A lone proline lay at the heart of the binding site, in a short loop beside a glutamate, with helices supplying much of the surrounding surface. The target was a PadR family transcriptional regulator from Aliidiomarina, and the binder was an antibody Fv.

Target sequence: MARNESEQIYKGLLDTLVLNVLLAEPNYGFGIKETLREQLGDDADVVKEATLYPLLHRLERKELVLSYRQPGDRGTPRKYYKITQSGHQYLKQQIEAWRQVSALLDRTIFKKD

Starting design: VH: EVQLVESGGGLVQPGGSLRLSCAASGFTFRDYDIHWVRQAPGKGLEWVGWISTSLGRTDYADSVKGRFTISADTSKNTAYLQMNSLRAEDTAVYYCARGKGYFDYWGQGTLVTVSS VL: DIQMTQSPSSLSASVGDRVTITCRASQDISLFLAWYQQKPGKAPKLLIYSADFLQSGVPSRFSGSGSGTDFTLTISSLQPEDFATYYCQQGLQRPYTFGQGTKVEIK

A model of the two together, with the target as the first chain:
């Protein structure tokens, strides 16, 4: 499947996007996937189960999130994730880094007047 | 522009019923949960309940459970609060709000007065 | 249910003062705490989400801090337009609950 280069850029910030979803509330894997796909639009194929679940496991190993089980929205038991204090601090650092990249792009590549 | 507009408030006798509407615009309705929050005159904020617009799941505060029902019509981008068996303590301004865990946009509110 | 207790219930301060409002949760709510401002006759307005993230369009004189059970909203230099009632709200679990509010009055 031919995809534009925007999908590769989104993959480069996916850990930040996942932590941002979990900043709002705890959520389970499917809920995180659906929230991200809605934020990225219909063409955002970067958020697949094959990509997302390994990322969640890495975030948990880094202690940026933690998991627990509770009933989901329809009562089905689900593995939920919530952001930790370390994840919160990491997310703040990542947001600042992306703001600096954006400012750089504005003054170089985007050719503002 | 994100907007939430409540309507349907008014004066009603104890034991009566009233249906509130929350018309949404400026965002993809089924992407967000809708909450009802009320504020009695001169008092604080009390969460009433919510609906997952994508899944249709609802939950309610104990103070209204069994008397209030939240629904949504995604084709009209509208959520509803059906209030039955109304009591004087249900007198409040009723807000609808969107969000997950916190409420980033609120409507202007609609006043419900329950008085004999 | 998670109870949220604000302190103080009201305060009076002068323009330029540093104002601090506290919020205590009856159990650990991690980072899932929001702050709202409400002016008379208006809907609440989100100021701070997730304990210390500033909502877009909110002046930088507002800041939040805390985790677990103890949280603080700070206004670094009170302005005349900051006359309002402030509420904290936990977002960890339903039913979502609010503090009783803190009325800030300008001297």
């Amino acid at each position: 499947m031919a995809r534009n280069e925007s999908e590769q850029i989104y993959k480069g910030l996916l850990d930040t996007l996942v932590l941002n979803v979990l900043l709002a509330e705890p959520n389970y894997g499917f809920g995180i996937k659906e929230t991200l796909r809605e934020q990225l639009g219909d063409d955002a194929d970067v958020v697949k189960e094959a990509t997302l679940y390994p990322l969640l496991h890495r975030l948990e190993r880094k202690e940026l999130v933690l998991s627990y089980r509770q009933p989901g929205d329809r009562g089905t038991p689900r593995k939920y994730y919530k952001i930790t204090q370390s994840g919160h601090q990491y997310l703040k650092q990542q947001i600042e880094a992306w703001r600096q990249v954006s400012a750089l792009l504005d003054r170089t590549i985007f050719k503002k007047d | 522009e994100v907007q939430l507009v409540e309507s349907g408030g008014g004066l009603v006798q104890p034991g009566g019923s009233l249906r509130l509407s929350c018309a949404a615009s400026g965002f993809t309705f089924r992407d967000y949960d809708i909450h009802w929050v009320r504020q009695a005159p001169g008092k604080g904020l009390e969460w009433v309940g919510w609906i997952s617009t994508s899944l249709g799941r609802t939950d309610y505060a104990d103070s209204v459970k069994g008397r209030f029902t939240i629904s949504a019509d995604t084709s009209k981008n509208t959520a509803y609060l059906q209030m039955n068996s109304l009591r004087a303590e249900d007198t409040a301004v009723y807000y609808c709000a969107r969000g997950k865990g916190y409420f980033d946009y609120w409507g202007q509110g609609t006043l419900v007065t329950v008085s004999s | 249910d998670i109870q949220m207790t604000q302190s103080p219930s009201s305060l009076s301060a002068s323009v330029g003062d540093r104002v601090t409002i506290t919020c205590r949760a009856s159990q650990d709510i991690s980072l899932f705490l929001a702050w709202y401002q409400q002016k008379p006759g208006k809907a609440p307005k989100l100021l701070i989400y997730s304990a210390d993230f500033l909502q877009s369009g909110v002046p930088s004189r507002f800041s939040g801090s805390g985790s677990g059970t103890d949280f603080t909203l700070t206004i670094s230099s009170l302005q005349p337009e900051d006359f309002a009632t402030y509420y904290c709200q936990q977002g960890l679990q339903r039913p979502y609950t609010f503090g009783q509010g803190t009325k800030v009055e300008i001297k």

Every structure was predicted and every binding outcome inferred from those predictions, with nothing measured. Numbering ran sequentially along each chain rather than by an antibody scheme. Binder residues are marked heavy or light, and unmarked residues belong to the target. Each variant was compared with the baseline, the best design up to that point.

## Variant 1

Phenylalanine in place of heavy Leu55, which touched Asp73, accompanied isoleucine in place of light Phe32, which rested against Ala24, Glu25, Pro26 and Lys82. For this binder, the pair was predicted to hinder binding severely. No reliable complex emerged. Losing the broad light-chain ring was a plausible cause, though neither substitution was isolated.

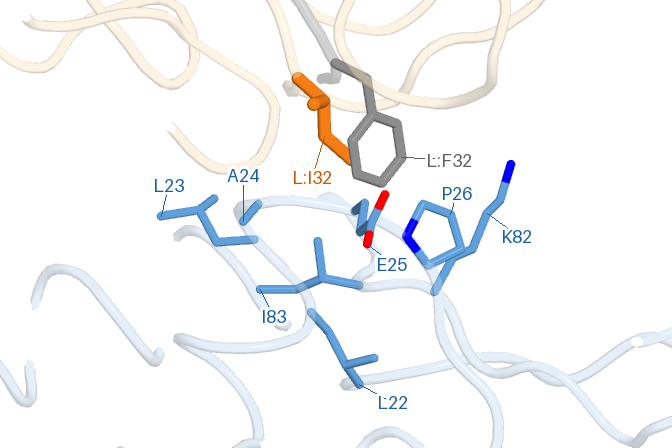
Isoleucine (orange) in place of light Phe32 (gray), with target residues Leu22 to Pro26, Lys82 and Ile83 (blue). Throughout, dashed lines are the polar contacts of just the one model drawn; a bond that most other predictions lack is treated as absent in the text.

## Variant 2

Lysine in place of heavy Gly101, which grazed Ala24 and Glu25, accompanied serine in place of light Leu31, which contacted His88. The modelled interface was plausibly far less stable. Its geometry was uncertain, leaving crowding by lysine and lost leucine packing as possible explanations.

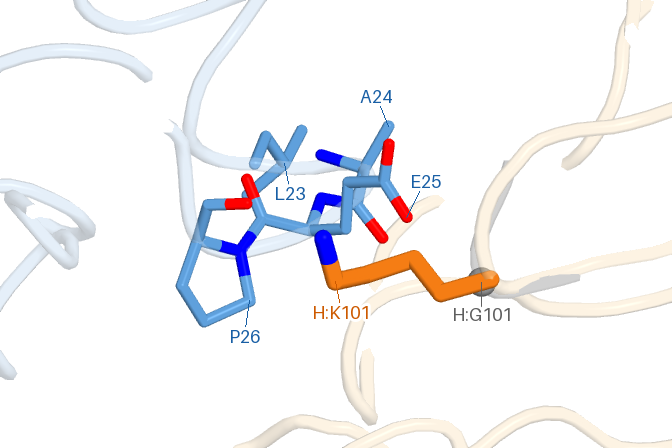
Lysine in place of heavy Gly101, overlaid on the earlier pose, with Leu23 to Pro26.

## Variant 3

Alanine stood in place of heavy Lys100, which had lain against Glu25. With this substitution, the binder was predicted to fall far below the baseline. It could not be docked confidently, perhaps because alanine offered neither reach nor positive charge near the glutamate.

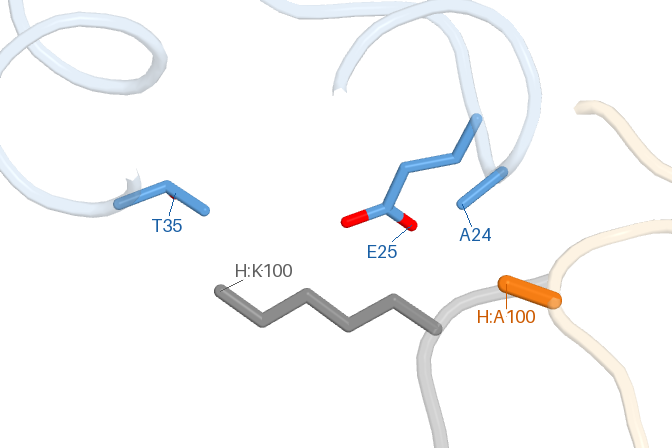
Alanine in place of heavy Lys100, with Ala24, Glu25 and Thr35.

## Variant 4

Phenylalanine in place of heavy Leu55 accompanied tyrosine in place of light Leu31. The leucines had touched Asp73 and His88, respectively. The pair was roughly neutral for predicted binding and was not retained. The phenylalanine met Phe30 and the tyrosine met Gln85 and His88, without evident net gain. Tolerance of this phenylalanine pointed to the light-chain substitution as the likelier problem in variant 1.

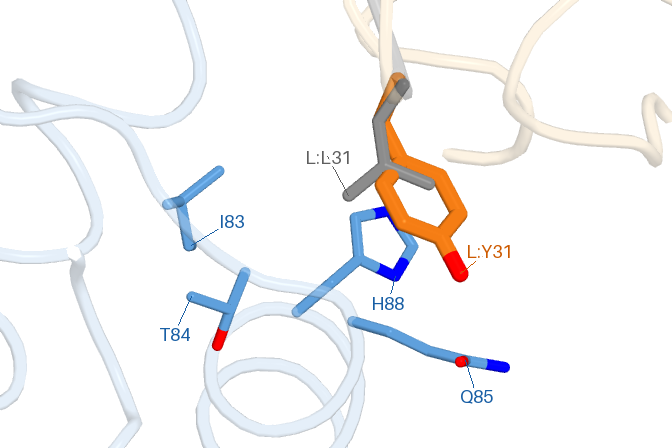
Tyrosine in place of light Leu31, with Ile83, Thr84, Gln85 and His88.

## Variant 5

Glycine in place of light Leu31, which contacted His88, accompanied leucine in place of light Tyr96, which brushed Glu25. For this binder, the pair greatly hindered computed binding. No dependable pose was found. Together with variants 2 and 4, this suggested that light position 31 needed bulk, although it was never changed alone.

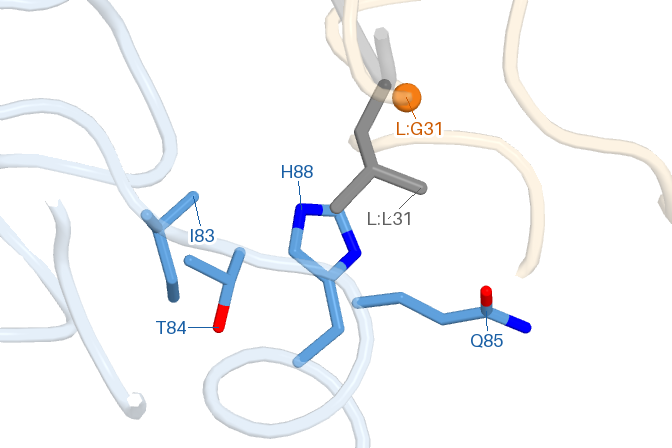
Glycine in place of light Leu31, with Ile83, Thr84, Gln85 and His88.

## Variant 6

Leucine stood in place of heavy Lys100, the neighbour of Glu25. The predicted interface was plausibly much less stable, and its contacts could not be assigned. Since leucine fared like alanine, hydrocarbon bulk seemed a poor replacement for lysine's length and charge.

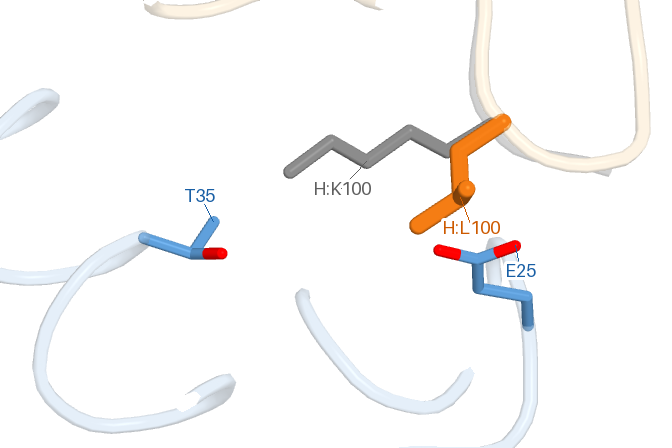
Leucine in place of heavy Lys100, overlaid on the earlier pose, with Glu25 and Thr35.

## Variant 7

Tryptophan stood in place of heavy Tyr102, which had rested on Ala24. With tryptophan present, the modelled binder appeared to underperform the baseline by a wide margin. It adopted no convincing pose, possibly because the fused rings were too large for the space.

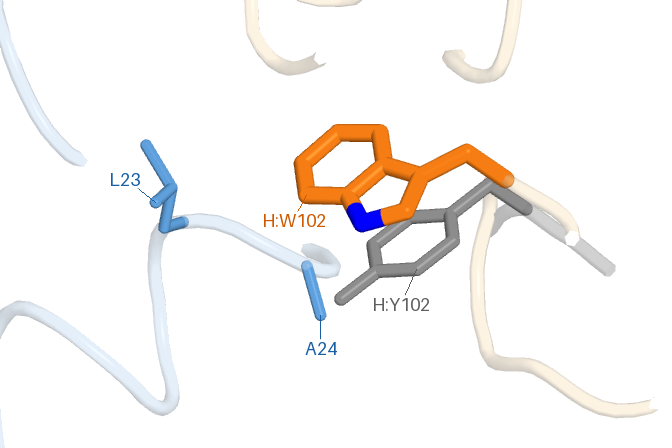
Tryptophan in place of heavy Tyr102, with Leu23 and Ala24.

## Variant 8

Tyrosine stood in place of light Phe32, which had covered Ala24, Glu25, Pro26 and Lys82. The substitution was favorable for predicted binding and entered the baseline. Tyrosine kept that packing and added hydrogen bonds to the backbone of Leu22 and Ile83, while the light Ser50 backbone gained one to His88. The hydroxyl probably satisfied polar groups at the edge of an already well-seated ring.

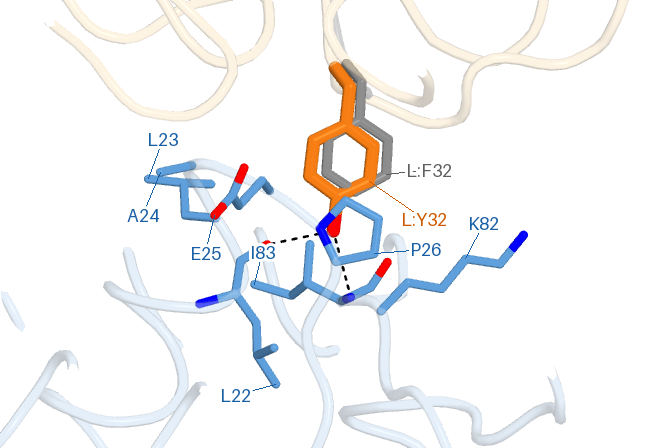
Tyrosine in place of light Phe32, with Leu22 to Pro26, Lys82 and Ile83.

## Variant 9

Threonine stood in place of light Tyr32, which had covered the proline loop and bonded to Leu22 and Ile83. For this binder, threonine was expected to hinder binding sharply. No trustworthy complex resulted. A hydroxyl on so short a side chain presumably could not reach the same partners or replace the ring.

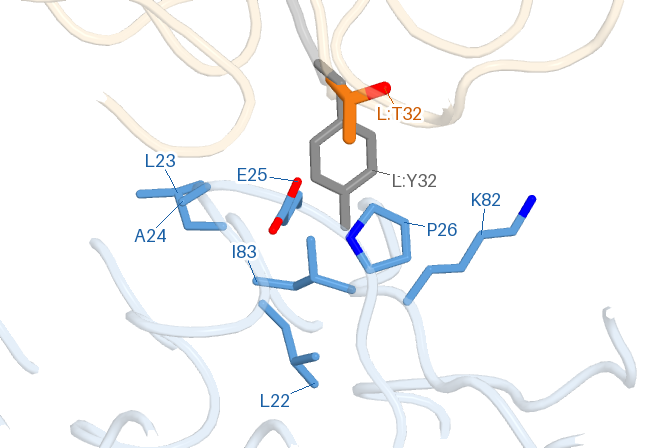
Threonine in place of light Tyr32, with Leu22 to Pro26, Lys82 and Ile83.

## Variant 10

Lysine stood in place of heavy Tyr102, which had touched Ala24. The computed interface was plausibly as stable as before, and the baseline was kept. Lysine made no persistent contact, but the heavy Gly101 backbone gained a hydrogen bond to Glu25, perhaps offsetting the lost packing.

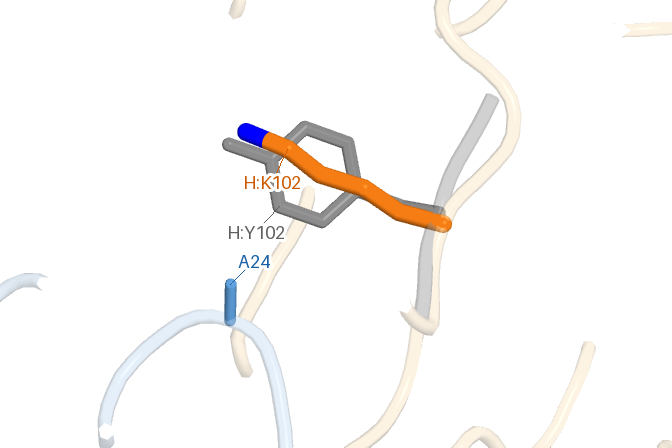
Lysine in place of heavy Tyr102, with Ala24.

## Variant 11

Valine stood in place of light Phe53, which had spanned Leu23, His88, Lys92 and Ile95. With valine present, the binder was predicted to underperform the baseline. Valine only grazed Leu23 and His88, and the light Ser50 bond to His88 disappeared. New contacts from light Ser30 to Ile83 and light Leu31 to Leu23 apparently did not compensate for a side chain lacking both reach and polar interactions.

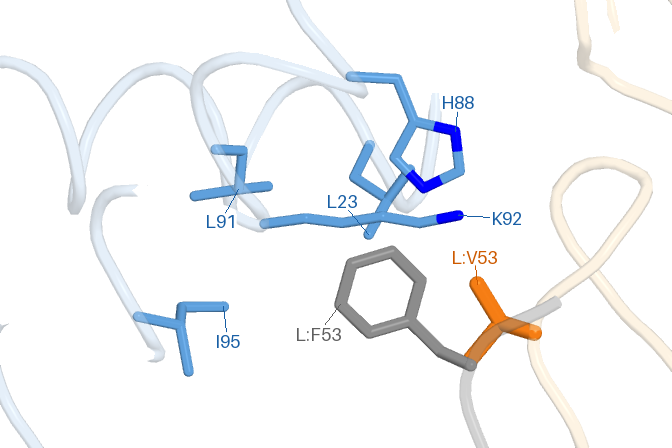
Valine in place of light Phe53, with Leu23, His88, Leu91, Lys92 and Ile95.

## Variant 12

Lysine stood in place of light Tyr32, which had joined the proline loop to Lys82 and Ile83. The substitution was strongly unfavorable for modelled binding. No pose was credible, suggesting that a flexible, charged chain near Lys82 could not replace a flat ring.

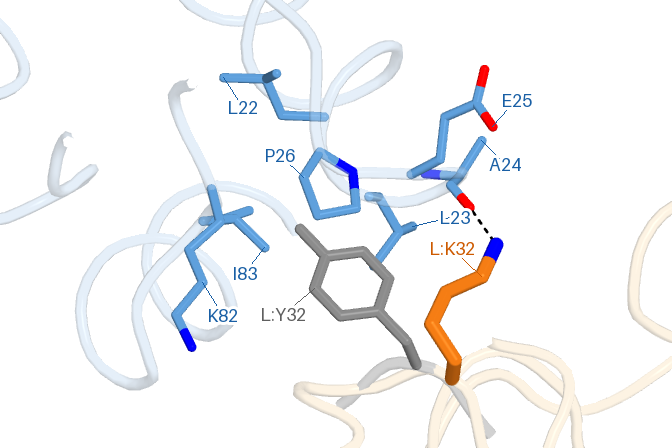
Lysine in place of light Tyr32, with Leu22 to Pro26, Lys82 and Ile83.

## Variant 13

Phenylalanine stood in place of heavy Tyr102, which had contacted Ala24. For this binder, the substitution was predicted to be about binding-neutral and was not adopted. The ring still met Ala24, so the hydroxyl seemed dispensable. Only tryptophan had been costly here, consistent with a size limit.

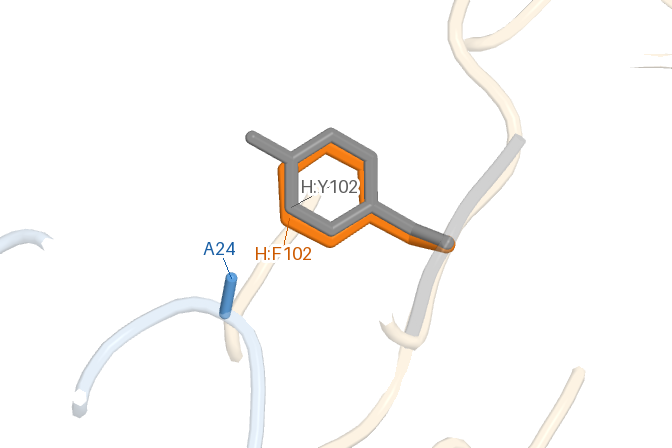
Phenylalanine in place of heavy Tyr102, with Ala24.

## Variant 14

Tyrosine in place of heavy Ser54 accompanied glycine in place of heavy Leu55. The old residues had only skimmed Glu38 and Asp73, respectively. The modelled interface was plausibly about as stable as before, and neither substitution was kept. Tyrosine brushed Glu34 and Glu38 while glycine held no lasting contact, suggesting that these positions contributed little.

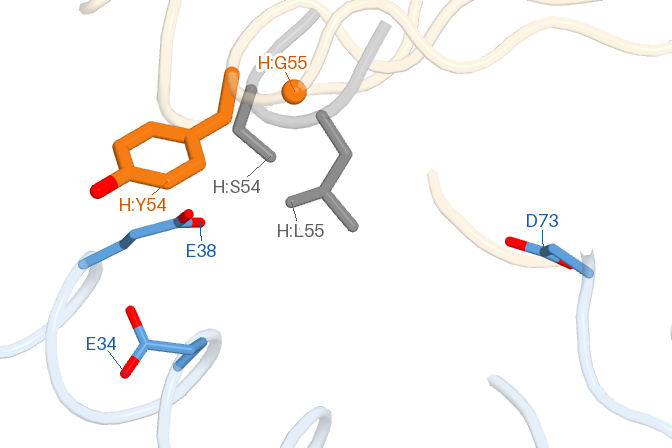
Tyrosine and glycine in place of heavy Ser54 and heavy Leu55, with Glu34, Glu38 and Asp73.

## Variant 15

Isoleucine in place of light Leu92 accompanied arginine in place of light Tyr96. The old residues had scarcely reached Pro26 and Glu25, respectively. With both substitutions, the binder was predicted to outbind the baseline, and it became the new one. Isoleucine packed against Pro26, and arginine formed a salt bridge with Glu25. Closer fit and charge pairing may both have helped, but their shares were not separable.

Elsewhere, heavy Gly101 and Ala24 formed a hydrogen bond between their backbones, and light Arg94 made a salt bridge with Asp73. Heavy Arg57 approached the like-charged Arg74, and light Ser67 lost a hydrogen bond to Gln85.

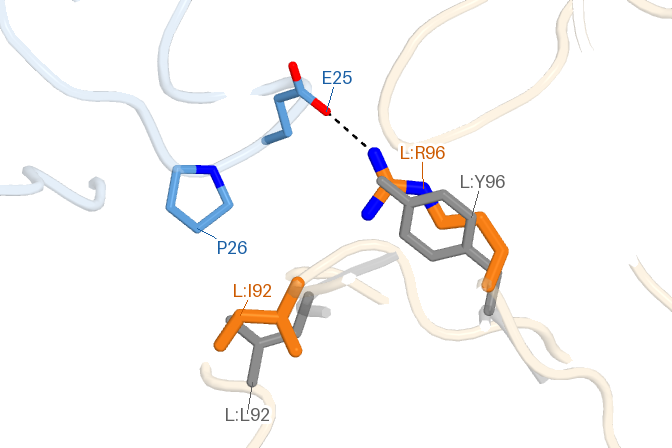
Isoleucine and arginine in place of light Leu92 and light Tyr96, with Glu25 and Pro26.

## Variant 16

Lysine in place of light Tyr32, which contacted Leu22 through Pro26, Lys82 and Ile83, accompanied serine in place of light Gly91, which grazed Ala24 through Pro26. The pair was highly unfavorable for computed binding, and no clear pose emerged. Given variant 12, losing the tyrosine probably sufficed, leaving the serine's effect unknown.

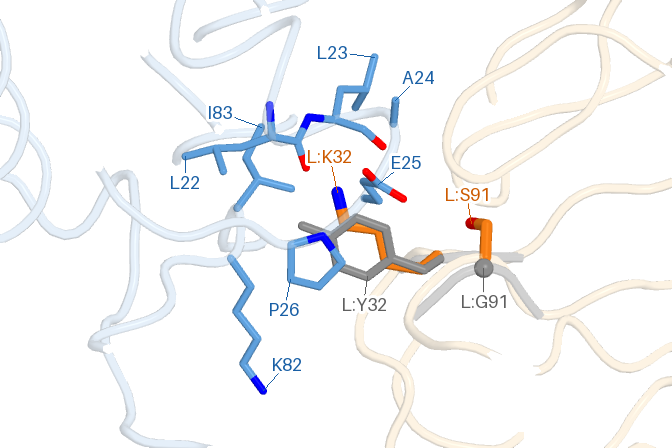
Lysine and serine in place of light Tyr32 and light Gly91, overlaid on the earlier pose, with Leu22 to Pro26, Lys82 and Ile83.

## Variant 17

Arginine stood in place of heavy Phe29, which had made no sustained target contact. For this binder, arginine was predicted to help binding and was carried forward. It made no sustained contact either, although heavy Leu55 now rested against Phe30. The contacts did not clearly explain the gain.

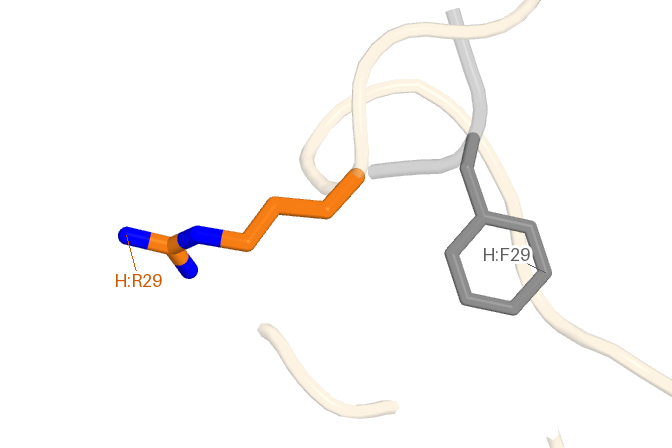
Arginine in place of heavy Phe29, with no target residue near enough to draw.

## Variant 18

Aspartate stood in place of light Phe53, which had lain against Leu23, His88 and Lys92. The predicted interface was plausibly as stable as before, and phenylalanine was retained. Aspartate hydrogen-bonded to His88 and formed a salt bridge with Lys92. Among other shifts, light Ser50 and light Asp52 lost their bonds to His88, and light Tyr49 left Leu23, so gains and losses may have cancelled.

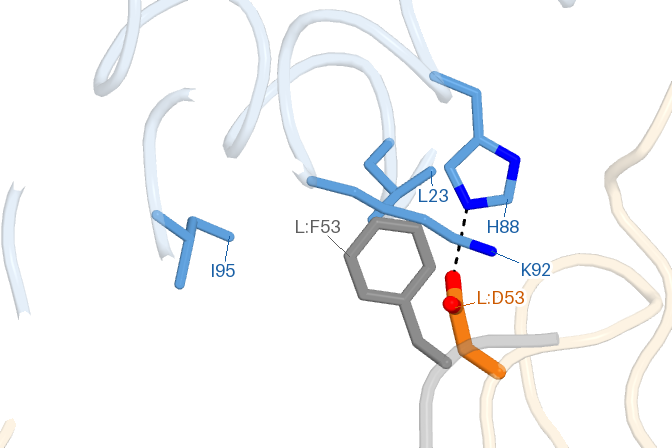
Aspartate in place of light Phe53, with Leu23, His88, Lys92 and Ile95.

## Final design and target preferences

Variant 17 was the best overall, with a confidently modelled interface and predicted binding far better than at the start. It carried light Tyr32, light Ile92, light Arg96 and heavy Arg29.

Final design: VH: EVQLVESGGGLVQPGGSLRLSCAASGFTRRDYDIHWVRQAPGKGLEWVGWISTSLGRTDYADSVKGRFTISADTSKNTAYLQMNSLRAEDTAVYYCARGKGYFDYWGQGTLVTVSS VL: DIQMTQSPSSLSASVGDRVTITCRASQDISLYLAWYQQKPGKAPKLLIYSADFLQSGVPSRFSGSGSGTDFTLTISSLQPEDFATYYCQQGIQRPRTFGQGTKVEIK

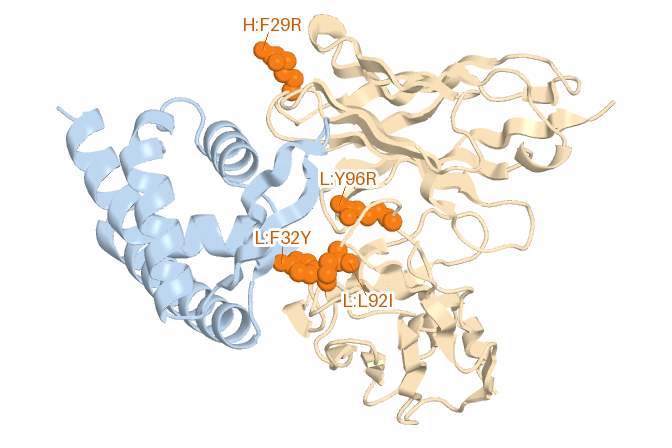
The final complex, with the target pale blue, the binder pale orange and side chains differing from the start as orange spheres.

The predictions favored an interface carried mainly by the light chain around the proline loop. Light position 32 called for an aromatic ring, preferably tyrosine, which also bonded to the target backbone. Positive side chains suited Glu25, with heavy Lys100 retained and light Arg96 introduced together with light Ile92 against Pro26. Near His88 and Lys92, light Asp52 supplied polar contacts, light position 53 accepted either a ring or a complementary charge, and light position 31 appeared to prefer bulk. Heavy Arg29 was favored for unclear reasons, while heavy positions 54 and 55 seemed permissive. The predictions argued against removing the ring at light position 32, alanine or leucine at heavy position 100, valine at light position 53 and tryptophan at heavy position 102.